The target is an RHS-family protein from Bacillales, possibly a single domain of it: MPKSLIDTKPKNSPAPDKWVKKGGTITIKEDGVWEYTNKKGQTVRYIDGYPDFSPYAHPKVQPVHIEFGHPINRPQDYKLANIKAGLSENSEPPVPSLNRPPSGYVWHHYQDGKTMVLVDKKVHAEFTHSGGISKTKELMRGE

The starting design is a 65-residue minibinder with three helices: MTEQQLIESYRVFQEEARKLKKQGADEDDMIKAAVKIMREFGFTNKEIEDTMHYYMDEANEVLNQ

Here is the predicted structure of the unmutated complex.
Amino acid sequence: MPKSLIDTKPKNSPAPDKWVKKGGTITIKEDGVWEYTNKKGQTVRYIDGYPDFSPYAHPKVQPVHIEFGHPINRPQDYKLANIKAGLSENSEPPVPSLNRPPSGYVWHHYQDGKTMVLVDKKVHAEFTHSGGISKTKELMRGE
Amino acid sequence: MTEQQLIESYRVFQEEARKLKKQGADEDDMIKAAVKIMREFGFTNKEIEDTMHYYMDEANEVLNQ
């Protein structure tokens, strides 16, 4: 992929060369939408520089509106989102505490500045962080 | 971990991430800092793994500014 095209990638998308090197594919549509696909065949569309995680949202937890922190405070925003969604340690799905998401999921801050979507944790991480989960486990295991 | 420890460690990381970006830090540097901060707050390895996404999302936003 040419360097000049790589420099136009969506803001929060993976680095294209690294993505392709690990077996992923990238399709750039005529309307400027980039579609990243991993080796498992999961695709995330990047629309106006933002990932669309809606296909990977939790099937039973609807998006919620909260007032985001200024500056953003992710643990507090998660608490607001859990409460708004009716989640507790005793709900379905349960949360480990009000500041933490249901197991296997994360709350995603939508670009509209108010919407939180509960998204599959592995998909969210893979399409937003180049290697953060793997590096974290390495640091905790060895060092 | 307590709610207060989680909020405070996150705020400490937000400040450190801004400083690290100005120093030319990359994602790996941000991860190391986040782990170090959480350990200083007494988080277990499971707690670090379960909450790391907060710090990675913040790091990603800081690095993409």

The site on the target is largely helical, with some loops. The binder's first helix lies against the target's Ile72 to Lys79 stretch and reaches its Asn99, while the second meets the target between Ser130 and Leu139. The third helix spans both regions, touching target residues that include Arg74, Tyr78, Arg100, His129 and Met140.

Each variant is made by swapping residues in the best design so far, called the parent, and is compared with that parent. All the structures and binding effects here, however plausible, are computed rather than measured.

## E61A

What's the verdict on E61A? Neutral: predicted binding is about the same, and the parent stays.

On the binder's third helix, Glu61 forms a salt bridge with the target's Arg74. Alanine has no charge and only grazes that arginine, while elsewhere the binder's Glu27 gains a hydrogen bond to the target backbone at Gly131. The bridge seems dispensable, perhaps because the binder's Glu58 also pairs with Arg74.

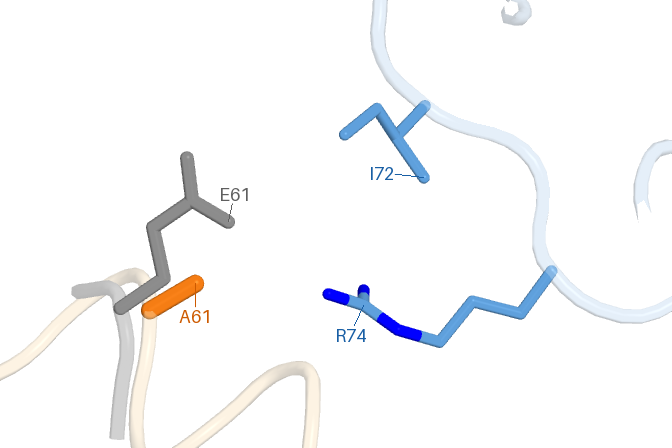
E61A beside the target's Ile72 and Arg74, with the old side chain in gray, the new one in orange and target residues in blue. The close-ups each come from a single predicted structure, whose polar contacts are dashed; the text follows the consensus of the predictions, so the two can differ.

## T2S + I7M

With T2S + I7M, would the binder hold the target more firmly? No, it is expected to hold about as firmly as before, and neither swap is kept.

Binder position 2 sits in a loop and makes no lasting contact as either threonine or serine. In the first helix, Ile7 rests against the target's Gln76, and methionine extends that contact to Pro75. The extra touch brings no evident benefit in this pair.

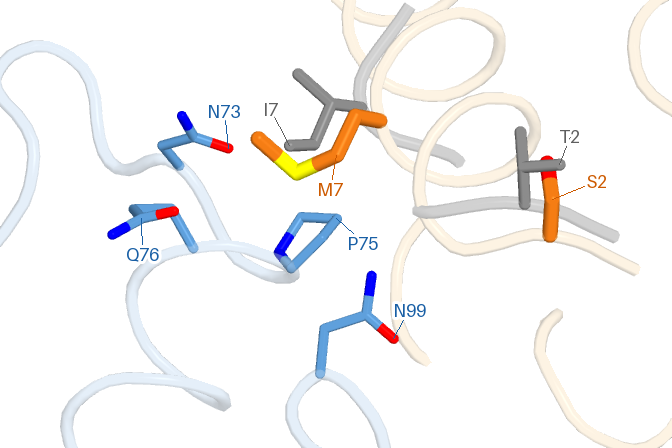
I7M and T2S, shown with the target's Asn73, Pro75, Gln76 and Asn99.

## M1Y

Would M1Y bind any differently from the parent? Yes, it is predicted to bind more weakly, so Met1 stays.

The methionine, in the loop at the binder's tip, has no stable contact with the target, and tyrosine merely brushes the target's Arg100. These contacts don't explain the loss.

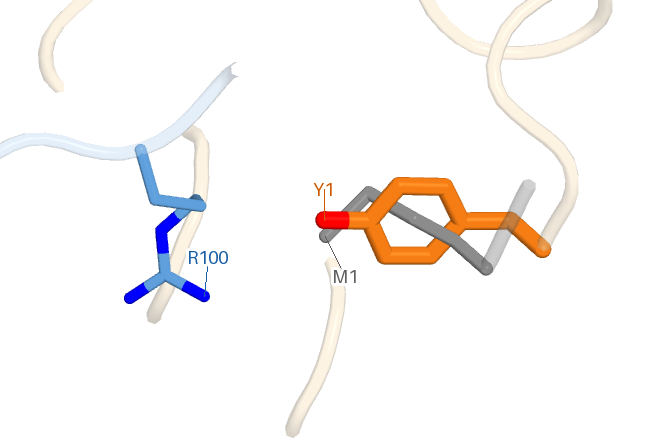
M1Y near the target's Arg100.

## D57E

How does D57E fare? Very unfavorably: modelled binding is much weaker, and the swap is dropped.

Asp57, on the binder's third helix, lies against the target's Arg74 and hydrogen bonds to its His129. Glutamate keeps the charge but is one carbon longer. It forms a salt bridge with Arg74 and reaches the target's His124, and the binder's Asn60 gains a bond to the target backbone at Thr128. The His129 bond, however, disappears. This spot appears to need aspartate's shorter reach, and the new contacts don't make up for losing it.

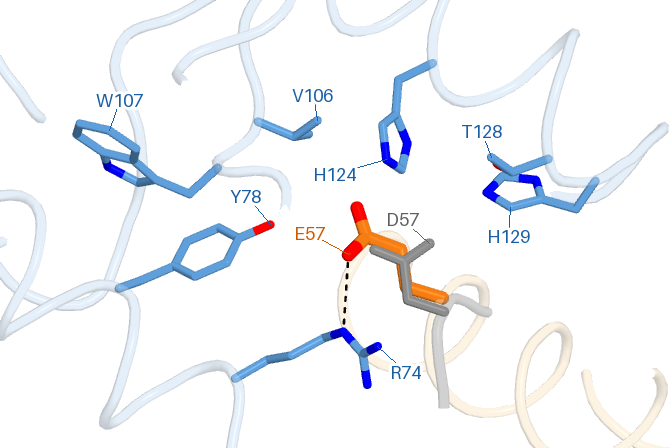
D57E among target residues including Arg74, His124, Thr128 and His129.

## Y10F

Would the binder grip more firmly with Y10F? Yes, the prediction is a firmer hold, and this variant becomes the parent.

Tyr10, in the binder's first helix, lays its ring across the target's Asn73, Arg74 and Pro75 and hydrogen bonds to Arg74. Phenylalanine gives up that bond but covers the same residues, and the binder's Glu58 now settles against Arg74 too. The ring seems to be the useful part. A hydroxyl must shed water to enter an interface, and this one may not repay the cost.

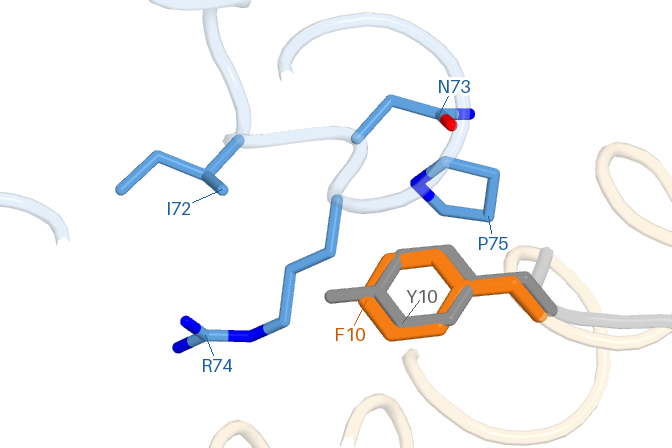
Y10F against the target's Ile72, Asn73, Arg74 and Pro75.

## M56L

Does M56L change how strongly the design binds? No, computed binding is essentially the same, so the parent keeps Met56.

This third-helix methionine touches the target's His129 and Gly132, and branched leucine reaches Ile133 as well. Among other shifts, the binder's Asp28 gains a salt bridge to the target's Lys135, while its Glu27 loses a bond to the target backbone at Ser130. Either hydrophobic side chain appears to suit the patch.

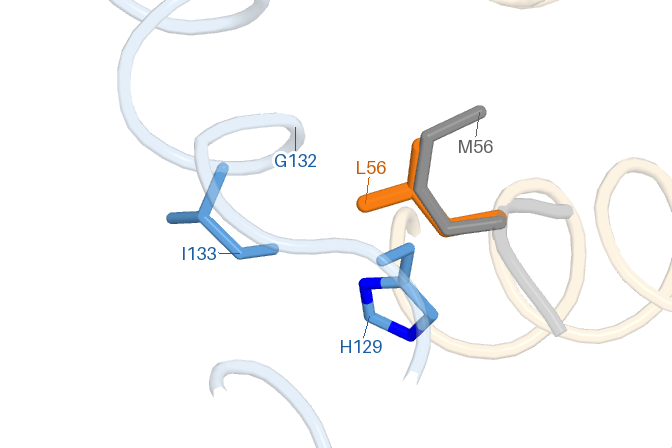
M56L beside the target's His129, Gly132 and Ile133.

## E3K + M56R

What's the verdict on E3K + M56R? Strongly unfavorable, with far weaker predicted binding, and both swaps are discarded.

In the parent, first-helix Glu3 forms a salt bridge with the target's Lys79 and a hydrogen bond with its Asn99, while Met56 covers the target's His129 and Gly132. The variant cannot be placed reliably on the target, so there are no new contacts to read. Lysine could repel Lys79, and arginine could bury a charge where a hydrophobic group fits, but their effects can't be separated.

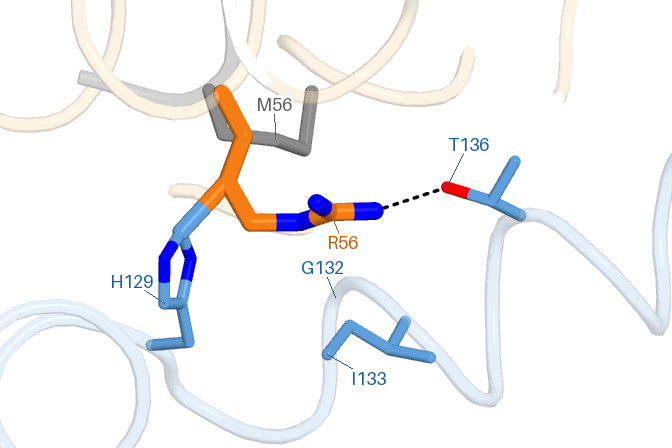
M56R, shown with the target's His129, Gly132, Ile133 and Thr136.

## E61Q

If the binder carried E61Q, would it hold on more tightly? No, its modelled hold is about the same, and the parent is unchanged.

In this parent, Glu61 only skims the target's Arg74. Glutamine, similar in size but uncharged, makes a hydrogen bond to it. Together with the alanine result, this suggests that binder position 61 contributes little.

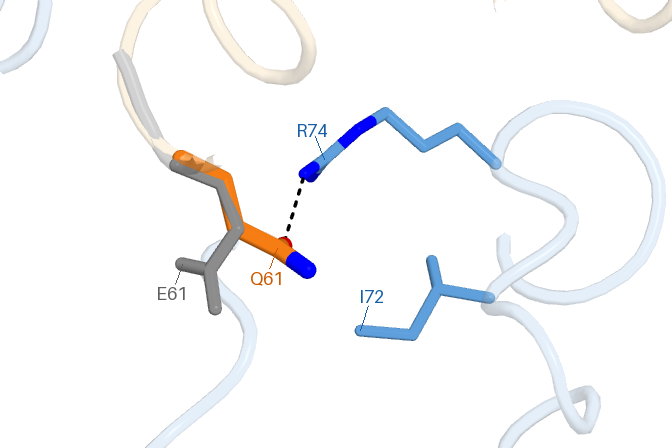
E61Q near the target's Ile72 and Arg74.

## E49K + E58D

Would E49K + E58D bind any differently from the parent? Yes, far more weakly according to the prediction, so neither swap is kept.

Both sit on the binder's third helix. Residue 49 leans on the target's Met140 before and after, though lysine brings a positive charge near the target's Lys137. At position 58, the shorter aspartate keeps the salt bridge to the target's Arg74 but no longer lies along it. Charge repulsion, lost packing or both could be responsible.

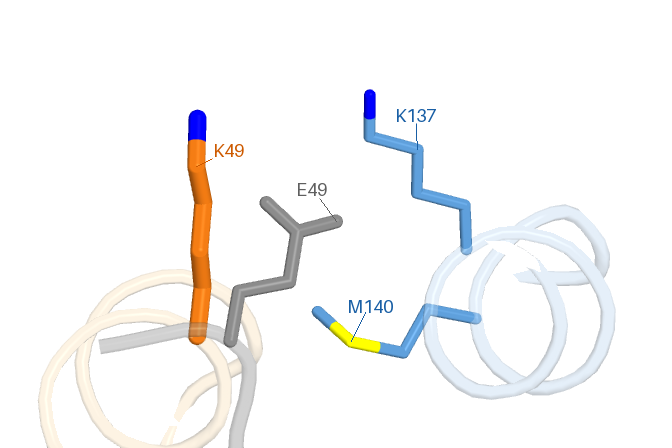
E49K beside the target's Lys137 and Met140.

## I7N

How does I7N turn out? Favorably: predicted binding improves, and the swap joins Y10F in the new parent.

By this point the binder's Ile7 makes only glancing contact with the target's Asn73 and Pro75. Asparagine's amide instead hydrogen bonds to the target's Asn99. One helical turn away, the binder's Glu3 engages more of the same target loop, touching Ser97, bonding to the backbone of Leu98 and using its own backbone to bond to Asn99. A small polar residue may help the first helix settle against this loop.

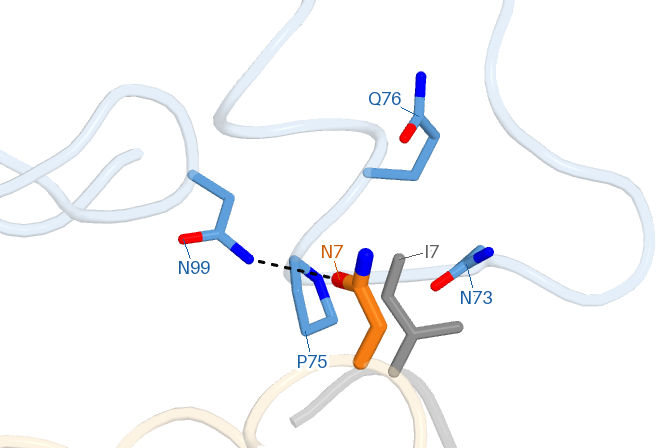
I7N with the target's Asn73, Pro75, Gln76 and Asn99.

## F10Q + N64Y

Would F10Q + N64Y give a firmer hold on the target? No, the expected hold is much looser, and the pair is dropped.

Where the binder's Phe10 covers the target's Asn73, Arg74 and Pro75, glutamine reaches only Pro75, and the binder's Glu58 stops resting against Arg74. Residue 64, near the end of the third helix, just grazes the target's Lys11 in either form. Loss of the aromatic ring is the likelier cause, although this variant doesn't isolate it.

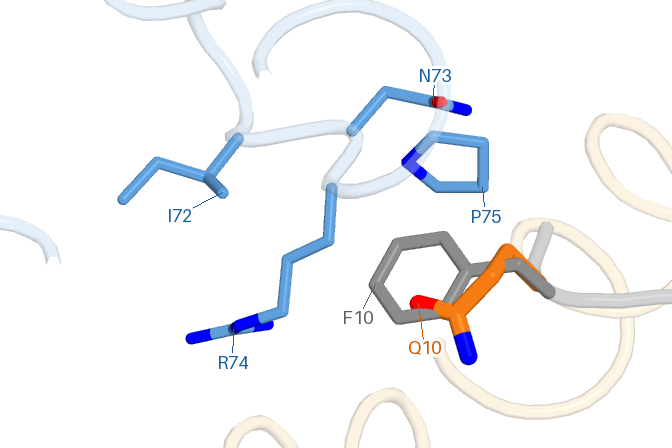
F10Q beside the target's Ile72, Asn73, Arg74 and Pro75.

## E58A

Does E58A make a difference to binding? Yes, computed binding is far weaker, so Glu58 stays.

The binder's glutamate both lies against the target's Arg74 and pairs with its charge, whereas alanine hardly reaches it. The binder's Asp57 picks up a salt bridge to Arg74 but loses its backbone hydrogen bond there, and new contacts from the binder's Tyr54 and Asn60 don't compensate. Unlike Glu61, Glu58 looks like a central partner for this arginine.

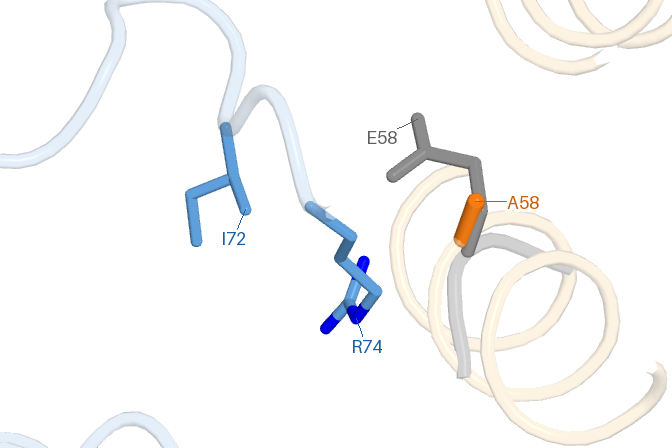
E58A near the target's Ile72 and Arg74.

## L6V + N64H

What's the verdict on L6V + N64H? Very unfavorable, with much weaker modelled binding, and the parent stands.

Leu6, in the binder's first helix, touches the target's Pro75 and Arg100. The shorter valine keeps Pro75 but trades Arg100 for Asn99. Histidine at binder position 64 loses asparagine's faint contacts, and the binder's His53 loses a hydrogen bond to the target's Tyr78. Valine's shorter reach and poorer fit in helices offer an explanation, but the histidine can't be ruled out.

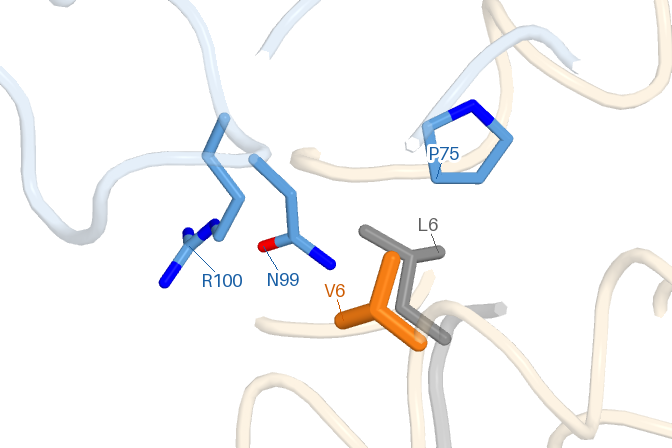
L6V with the target's Pro75, Asn99 and Arg100.

## I31H + D57M

With I31H + D57M, would the binder hold on more firmly? No, it is predicted to hold far less firmly, and neither swap survives.

Ile31, on the binder's second helix, sits against the target's Gly132, Lys135 and Thr136. Histidine keeps the first two, hydrogen bonds to Thr136 and reaches Leu139. Methionine at binder position 57 touches the target's Arg74 and His124 but loses the hydrogen bonds to Arg74 and His129. The binder's Glu3 and Leu6 also shed contacts. The missing His129 bond echoes D57E, which points toward position 57 without clearing I31H.

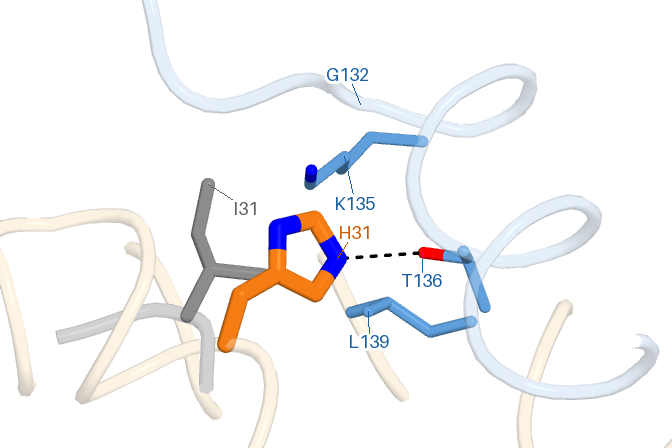
I31H among the target's Gly132, Lys135, Thr136 and Leu139.

## E58D

Would E58D on its own bind differently from the parent? Yes, it is expected to bind more weakly, so it isn't kept.

The binder's Asp58 preserves the salt bridge with the target's Arg74 but loses glutamate's packing against it. As with E58A, the neighboring Asp57 exchanges its backbone bond to Arg74 for a salt bridge. The penalty is smaller than with alanine, suggesting that charge and length both count. It is also smaller than for E49K + E58D, which hints that E49K does harm too, though the parents differ.

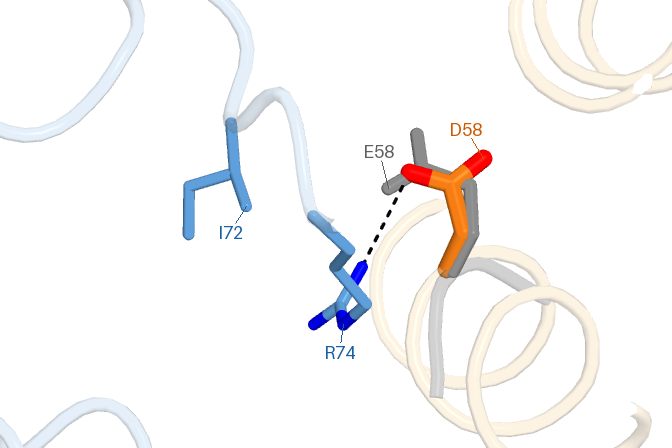
E58D beside the target's Ile72 and Arg74.

## R11L + M56L

How does R11L + M56L fare? Favorably: predicted binding improves, and both swaps are carried forward.

Arg11, on the binder's first helix, has no lasting target contact, and leucine there only brushes the target's Asn73. The binder's Leu56 again adds the target's Ile133 to its contacts with His129 and Gly132. Elsewhere, the binder's Glu49 gains contact with the target's Lys137, while Asn7 loses its bond to the target's Asn99.

M56L alone is neutral in an earlier parent, so the gain may come from R11L or from the combination in this background. Removing a positive charge near a basic target surface could help, but the contacts don't settle it.

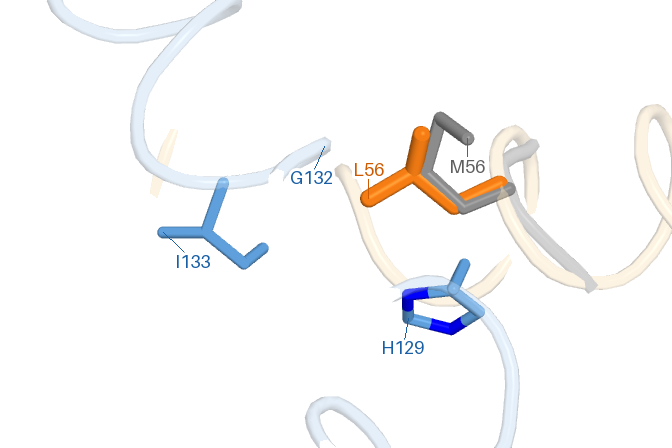
M56L with the target's His129, Gly132 and Ile133.

## The resulting design

The best design carries I7N + Y10F + R11L + M56L. It has a confidently modelled interface and is predicted to bind far better than the start.

Its sequence is: MTEQQLNESFLVFQEEARKLKKQGADEDDMIKAAVKIMREFGFTNKEIEDTMHYYLDEANEVLNQ

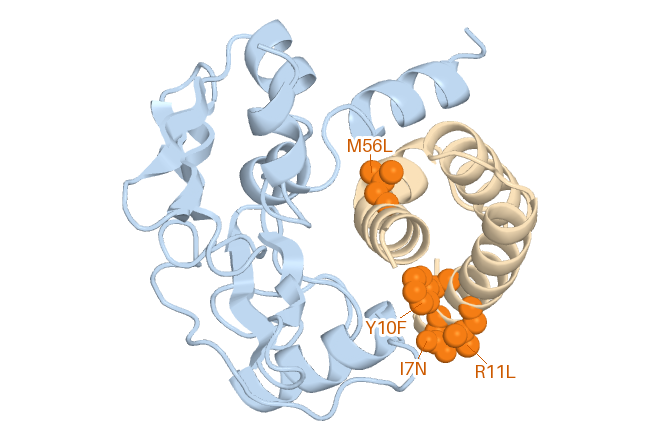
The final complex, with the target in pale blue, the binder in pale orange and side chains that differ from the start as orange spheres.

## What this target wants

The predictions favor a binder that fits closely around the target's Arg74 and Pro75. That means an aromatic ring at binder position 10, with phenylalanine preferred to tyrosine, and a glutamate at 58 that both pairs with the arginine and lies along it. At 57 they favor aspartate, which hydrogen bonds to the target's His129.

Near the target's Lys79 and Asn99, the favored binder has a polar Asn7, an acidic Glu3 and a hydrophobic Leu6, though evidence for the last two comes only from paired swaps. Binder position 56 accepts methionine or leucine, and the best design pairs Leu56 with Leu11. The binder's Ile31, Met52, His53 and Tyr54 supply further packing and its Asp50 pairs with the target's Arg100, but none is tested alone. Position 61 tolerates losing its charge.

The predictions argue against changing the length of the binder's acids at 57 and 58, removing the one at 58, or placing tyrosine at position 1. Paired swaps also caution against losing the ring at 10, shortening Leu6, or bringing positive charges toward a site already rich in lysine and arginine.